# Editing a minibinder against a cell wall hydrolase

This site asks a binder to combine several kinds of chemistry: it must cover exposed aromatic and aliphatic side chains, offer hydrogen bonds to bare backbone, and accommodate both basic and acidic residues nearby. The target is a cell wall hydrolase/autolysin from Eubacteriales. All structures and binding effects described here come from computer modelling, not from experiment.

Target sequence: MPNKLVVLDPGHGGRDSGATGNGLLEKNITLDIAKRVAARLAAYNVNVRLTRDNDTYISLSARANFANHLGADYFLSIHINAGGGTGFESYIYNGPVSPETSRFRSIIHRNIMNFLDDYGVVNRGEKTANFAVLRETGMPAVLIENLFIDTAKDAALLKDPEFINGLSEAITGGIVWALNLTAKPTTPAPTPTPQPTPAPTGPPETVSSWDPQGEVAKLKEAGFIVDDHPADAPLTWGEFAAVMNRLINVLNIKNNS

Starting binder, 63 residues: MYTLAQLQALEQAMFYFSEAVEDYEQGGALSENEDGRKYTREEALQDVEDKLAMLEAALRAMQ

This is the structural model for those sequences.
Amino acid sequence: MPNKLVVLDPGHGGRDSGATGNGLLEKNITLDIAKRVAARLAAYNVNVRLTRDNDTYISLSARANFANHLGADYFLSIHINAGGGTGFESYIYNGPVSPETSRFRSIIHRNIMNFLDDYGVVNRGEKTANFAVLRETGMPAVLIENLFIDTAKDAALLKDPEFINGLSEAITGGIVWALNLTAKPTTPAPTPTPQPTPAPTGPPETVSSWDPQGEVAKLKEAGFIVDDHPADAPLTWGEFAAVMNRLINVLNIKNNS
Amino acid sequence: MYTLAQLQALEQAMFYFSEAVEDYEQGGALSENEDGRKYTREEALQDVEDKLAMLEAALRAMQ
Repeated sequence: MPNKLVVLDPGHGGRDSGATGNGLLEKNITLDIAKRVAARLAAYNVNVRLTRDNDTYISLSARANFANHLGADYFLSIHINAGGGTGFESYIYNGPVSPETSRFRSIIHRNIMNFLDDYGVVNRGEKTANFAVLRETGMPAVLIENLFIDTAKDAALLKDPEFINGLSEAITGGIVWALNLTAKPTTPAPTPTPQPTPAPTGPPETVSSWDPQGEVAKLKEAGFIVDDHPADAPLTWGEFAAVMNRLINVLNIKNNS
Repeated sequence: MYTLAQLQALEQAMFYFSEAVEDYEQGGALSENEDGRKYTREEALQDVEDKLAMLEAALRAMQ
């Protein structure tokens, strides 16, 4: 089976804490769940990308555009609810959706609720909404709201590492089921972690399948580069850094320090 | 040679930087906060700076 690609979208991040309550920040819980799900999916024949893997703010449109750019097969946005309710709900786009979208959501929702029923968590149902990440993605997309951060009994579960691990397993199992994923062979003993390869002594390998001259022309027209270079020549890290530093200067942007 | 993880981090950082620059050129009109309010020009510029820092970090990790 060719690699399916799943994009996991941990809601909020950086300056956007998301919902808050009971000493919790939504952005931290969504990232933790997404990382646990990604780690579990590594045992399966599937590619996984996250819209963020650290405490970074990503706009709603950039999350969707990233999934579209990668040609993702499925998109799952992970959120925690607020507003004084309790329980679990899922969303798909409230306009036209493919049967695959409806099927993906139904499987994910059911598998999650099978786990959550053991905790007496309310099934708030399968819903639809005009959320940007659902509207703007070009593949089956689901958003899950995992309990209410501002409701004490829900927050107690969200603070429990055993519950979060079980919830992450249920989300993973739903993805495995919905995509009909096969497990990778298990390794009898740990293989040494691959060590970083020494830096190349020369330029990176040439990317011969693109139109480098056309791209160089665009950058020169925009004022980001001034020198003529053979666009087919290998690019060194020094040359790349020079172009990026000129971009910083043109946009009046300071280095991270 | 670079690992897949290093190349993916660079790809993602370049993509988000490009998105932030485009939004800044539109005065913040391509991004919204969680309340649906469009970015101000200052918020869009801060986002460009944040994404440039992300790109610089990805490049340093490849040294």

The binder has two helices joined by a long loop. On the first helix, Phe15 and Tyr16 rest against the target's Phe66, while Glu11 pairs with the target's Arg49. The loop passes the target's His12 and Tyr57, and Asp50 on the second helix pairs with the target's Arg15. Each candidate is made from the running best and compared with it.

## Q12N and E34D

With Q12N and E34D, the binder is predicted to bind far more weakly. Each side chain keeps its functional group but loses a methylene. On the first helix, Asn12 still reaches the target's Leu50 backbone and Phe66, and adds a hydrogen bond to its Arg49. In the loop, Asp34 loses contact with the target's His12 yet stays near the like charge of its Asp16. The pose shifts, and binder Gln8 loses its backbone hydrogen bond to Arg49. Reach may matter, but the two edits cannot be separated.

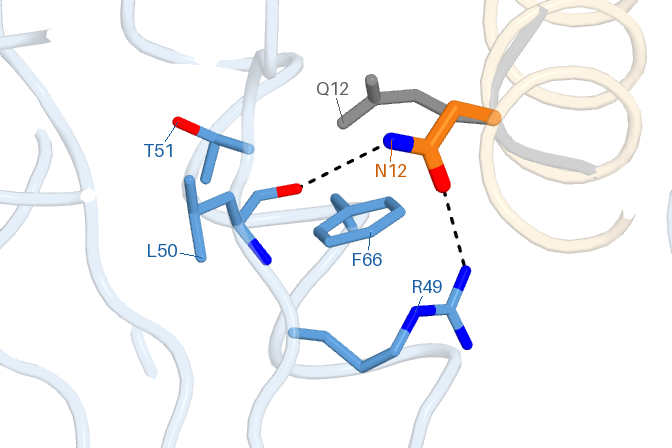
Q12N beside target Arg49, Leu50, Thr51 and Phe66, with the old side chain gray, the new one orange and target residues blue. Throughout, dashed lines are the polar contacts of just the one model drawn; only those that persist from model to model count as bonds in the text.

## Y39H

The loop edit Y39H is predicted to boost binding. Like the tyrosine, the smaller histidine ring lies against the target's Tyr57 and hydrogen bonds to it, so the local contacts do not explain the gain. The benefit may come from a shift in pose, which lets binder Glu32 form a backbone-to-backbone hydrogen bond with the target's Leu60. This candidate becomes the running best.

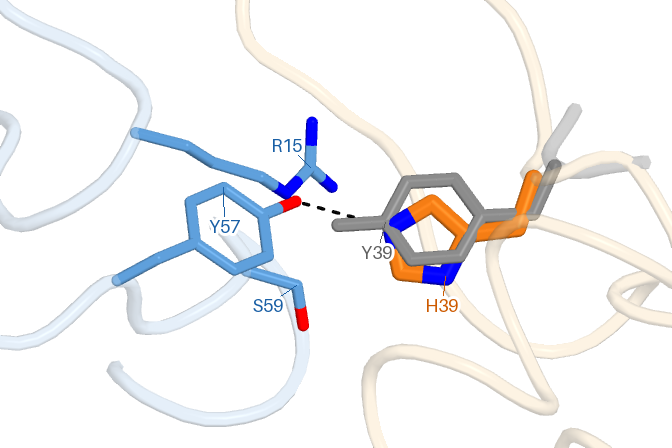
Y39H with target Arg15, Tyr57 and Ser59.

## L30Y and L55F

The candidate carrying L30Y and L55F underperforms in silico. In the loop, Leu30 only grazes the target's Ser61, whereas Tyr30 hydrogen bonds to it through the binder's backbone. On the second helix, position 55 trades the target's Val243 for Met244. The larger rings may force a less favorable pose, though the contacts show no clear cause.

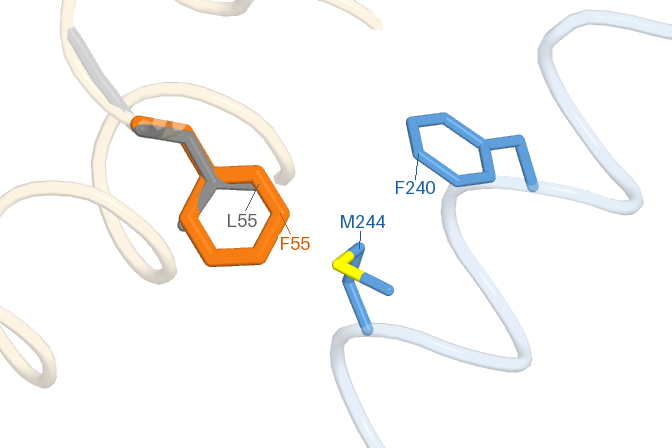
L55F with target Phe240 and Met244.

## E11Q and E34W

Together, E11Q and E34W are predicted to be strongly deleterious. Binder Glu11 forms a salt bridge with the target's Arg49, and Glu34 sits against the target's His12 and Leu60. The edits remove both charges and put a bulky indole in the loop. The model cannot place this candidate reliably, so its contacts are unknown.

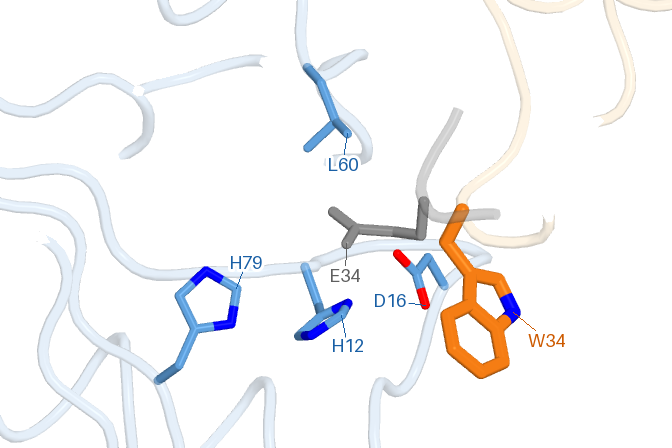
E34W laid onto the earlier design's pose, with target His12, Asp16, Leu60 and His79.

## Q46E and K51A

Q46E with K51A, both on the second helix, outperforms the running best in silico. Gln46 has no steady partner, but Glu46 forms a salt bridge with the target's Arg15. Ala51 gives up the lysine's hydrogen bond to the target's Tyr57 backbone. Both edits make this helix more negative, which plausibly suits the arginine, although neither is tested alone.

The pose also adjusts. Binder Gln12 gains a hydrogen bond to the target's Arg49, and the binder's Leu30 backbone gains one to the target's Ser61. Binder Glu32 exchanges its bond with the target's Leu60 for contact with Ala132. Binder Glu34 stops nestling against the target's His12 and Leu60, though it hydrogen bonds to His12. Both edits are carried forward with Y39H.

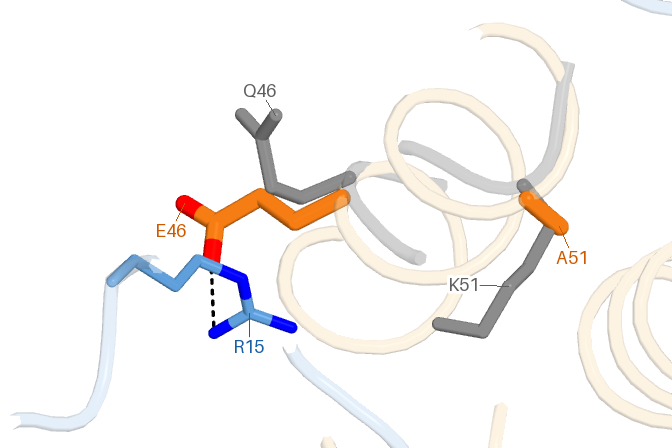
Q46E and K51A with target Arg15.

## D50N

D50N is predicted to be neutral. The second helix loses the Asp50 salt bridge to the target's Arg15, while Asn50 hydrogen bonds to the target's Thr56 and Tyr57 backbone. These bonds may compensate, and binder Glu46 and Asp47 remain available to the arginine. The running best keeps Asp50.

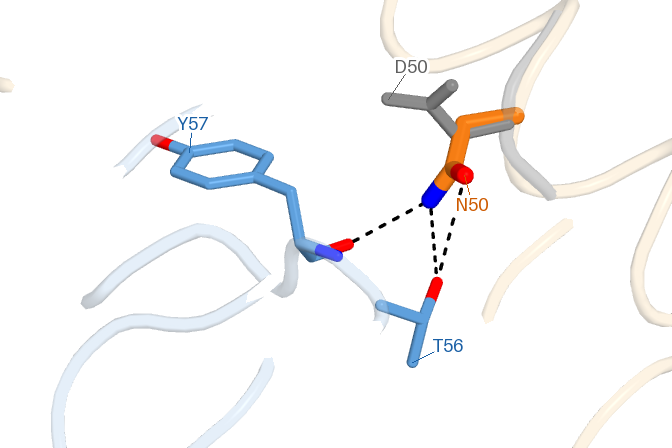
D50N with target Thr56 and Tyr57.

## M1Q

Predicted binding is essentially unchanged by M1Q. The binder's terminal methionine touches the target's Pro196 and Pro198, whereas glutamine finds no lasting partner. That hydrophobic contact appears to contribute little, and the edit is not kept.

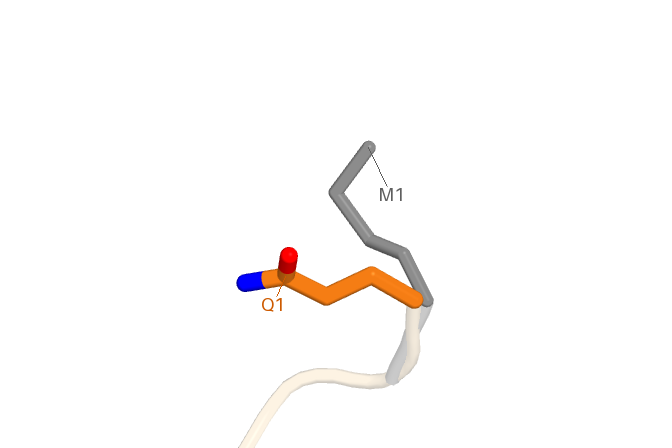
M1Q, with no target residue close enough to draw.

## E11K and Y16F

Combining E11K and Y16F on the first helix is predicted to diminish binding. The charge reversal removes the salt bridge to the target's Arg49, and Lys11 lies against the target's Leu251 instead. Phe16 preserves contact with the target's Ile58, Ala62 and Phe66 but lacks the hydroxyl that bonds to its Thr51 backbone. As the pose shifts, binder Leu10 meets the target's Leu247 and binder Gln8 loses its backbone bond to Arg49. Either edit could account for the decline.

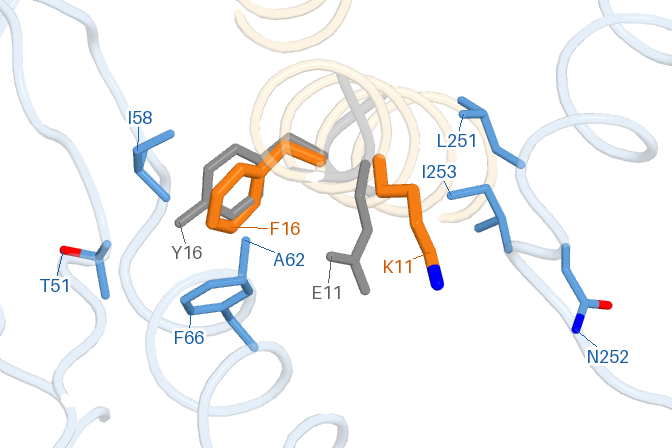
E11K and Y16F with target Thr51, Ile58, Ala62, Phe66 and Leu251.

## S31V and E34S

With the loop edits S31V and E34S, the binder is predicted to bind much worse. Val31 makes firmer contact with the target's Ser61 than the serine does. Ser34, however, loses the hydrogen bond to the target's His12 and only brushes its Leu60, while binder Glu32 leaves the target's Ala132. Every candidate so far that replaces Glu34 falls sharply, which suggests that its length and carboxylate both matter, but each also carries another edit.

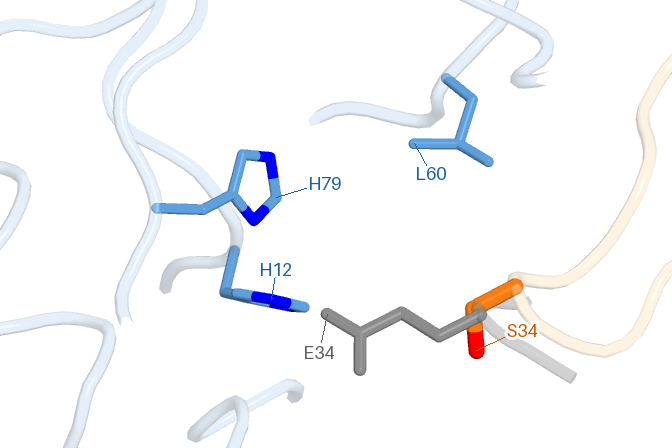
E34S with target His12, Leu60 and His79.

## H39I

H39I performs about as well as the running best in silico. By now, binder His39 only skims the target's Tyr57 and Ser59, and isoleucine makes no steady contact. The earlier gain may therefore owe more to removing tyrosine than to histidine itself. Binder Gln8 loses its backbone bond to the target's Arg49, and binder Glu32 leaves the target's Ala132, without evident cost. His39 stays.

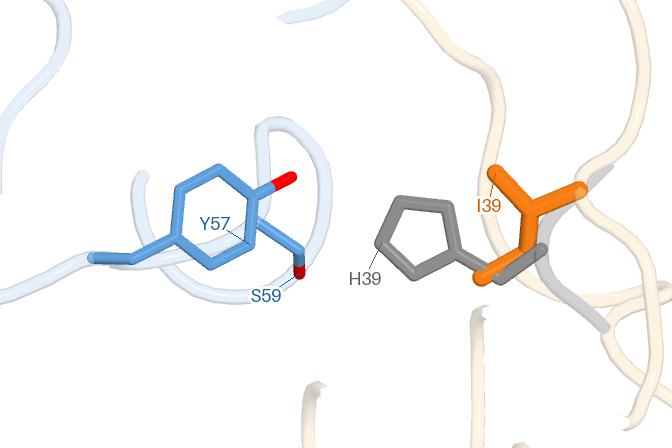
H39I with target Tyr57 and Ser59.

## M54Q

For M54Q, the predicted effect is neutral. Met54 on the second helix lies against the target's Thr56 and Ile58. Glutamine keeps Thr56, loses Ile58 and hydrogen bonds to the target's Asn54, apparently an even exchange of nonpolar for polar contact. The methionine is retained.

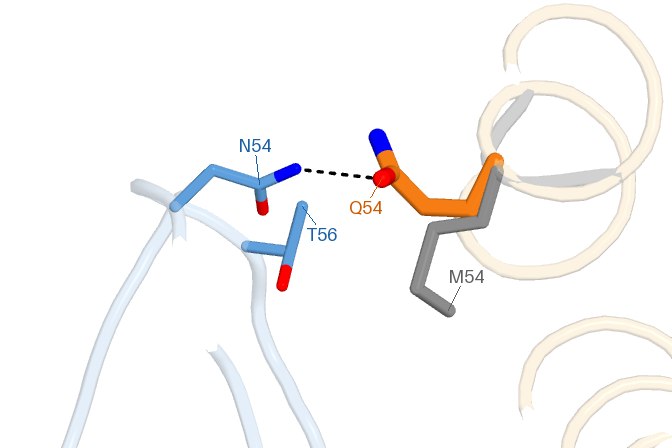
M54Q with target Asn54 and Thr56.

## F17L and L52F

Swapping side chains between the helices with F17L and L52F leaves predicted binding about level. Both original residues touch the target's Leu247. Afterwards, binder Leu17 just grazes the target's Met244 and Leu247, while binder Phe52 rests on Met244. This hydrophobic patch seems to tolerate redistributed bulk, and neither edit is adopted.

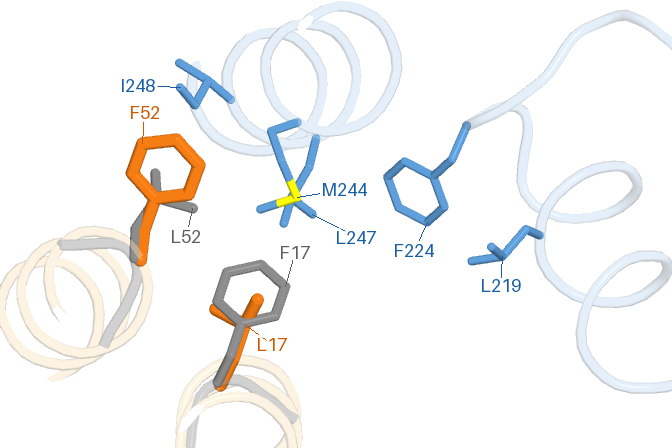
F17L and L52F with target Leu219, Phe224, Met244, Leu247 and Ile248.

## F15I and N33W

The combination of F15I and N33W is predicted to bind more weakly. On the first helix, Ile15 keeps the target's Phe66 and His69 but loses Asn65. Neighboring Glu19 also loses its hydrogen bond to Asn65 and moves against the target's Ala62. In the loop, Trp33 lies on the target's Tyr57, whereas Asn33 only brushes Leu60. A branched side chain may cover this target helix less well than a flat ring, though the tryptophan could also be responsible.

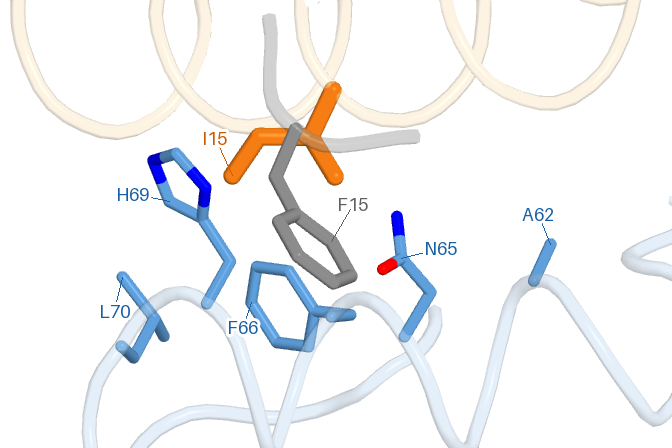
F15I with target Ala62, Asn65, Phe66, His69 and Leu70.

## E11S and Y24W

E11S with Y24W is predicted to bind about equally well. Binder Ser11 loses the salt bridge to the target's Arg49, and Trp24 loses the tyrosine's faint contact with the target's Lys254. The salt bridge thus looks dispensable, which casts more suspicion on E34W, Y16F and the added positive charge of E11K in the earlier pairs. The running best is unchanged.

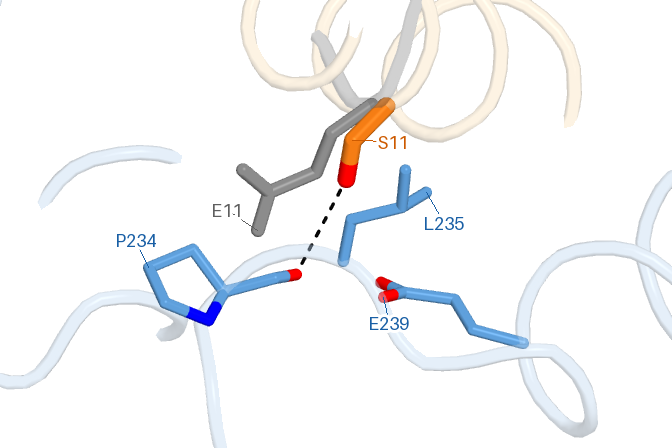
E11S with target Pro234, Leu235 and Glu239.

## Q12H

Q12H is predicted to be deleterious. Binder Gln12 hydrogen bonds to the target's Arg49 and to the backbone of Leu50 and Thr51, while lying against Phe66. Histidine keeps only Leu50 and Phe66, and binder Gln8 loses its backbone bond to Arg49. A long, flexible amide probably serves these partners better than a rigid ring, which also fits the poor showing of the candidate with the shorter Asn12.

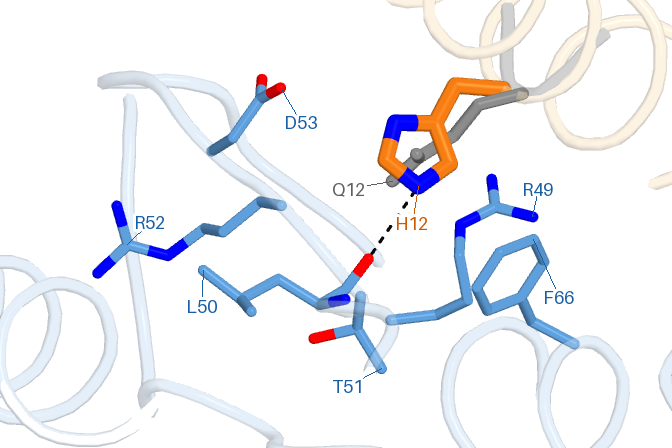
Q12H with target Arg49, Leu50, Thr51, Arg52, Asp53 and Phe66.

## The final design and what this target wants

The best design carries Y39H, Q46E and K51A. It is predicted to bind far better than the start, with a confidently modelled interface.

Final sequence: MYTLAQLQALEQAMFYFSEAVEDYEQGGALSENEDGRKHTREEALEDVEDALAMLEAALRAMQ

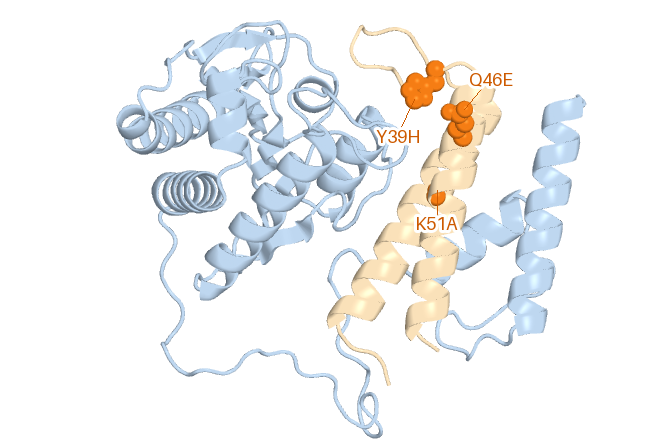
The final complex, with the target pale blue, the binder pale orange and the side chains that differ from the start as orange spheres.

On the binder's first helix, the predictions favor glutamine at 12 for the target's Arg49–Thr51 stretch, and aromatic rings at 15 and 16 over its Phe66, with the Tyr16 hydroxyl retained. In the loop, they favor Glu34 beside the target's His12 and a residue smaller than tyrosine at 39. On the second helix, they favor an acidic face toward the target's Arg15, formed by Glu46, Asp47 and Asp50, with alanine at 51. Among these positions, only 12, 39 and 50 are tested by single edits.

Binder positions 1, 50 and 54 tolerate the polar replacements tried, and 11 appears to accept serine. The predictions argue against replacing Gln12 or Glu34 and, more tentatively, against lysine at 11 or extra aromatic bulk at 30, 33 and 55.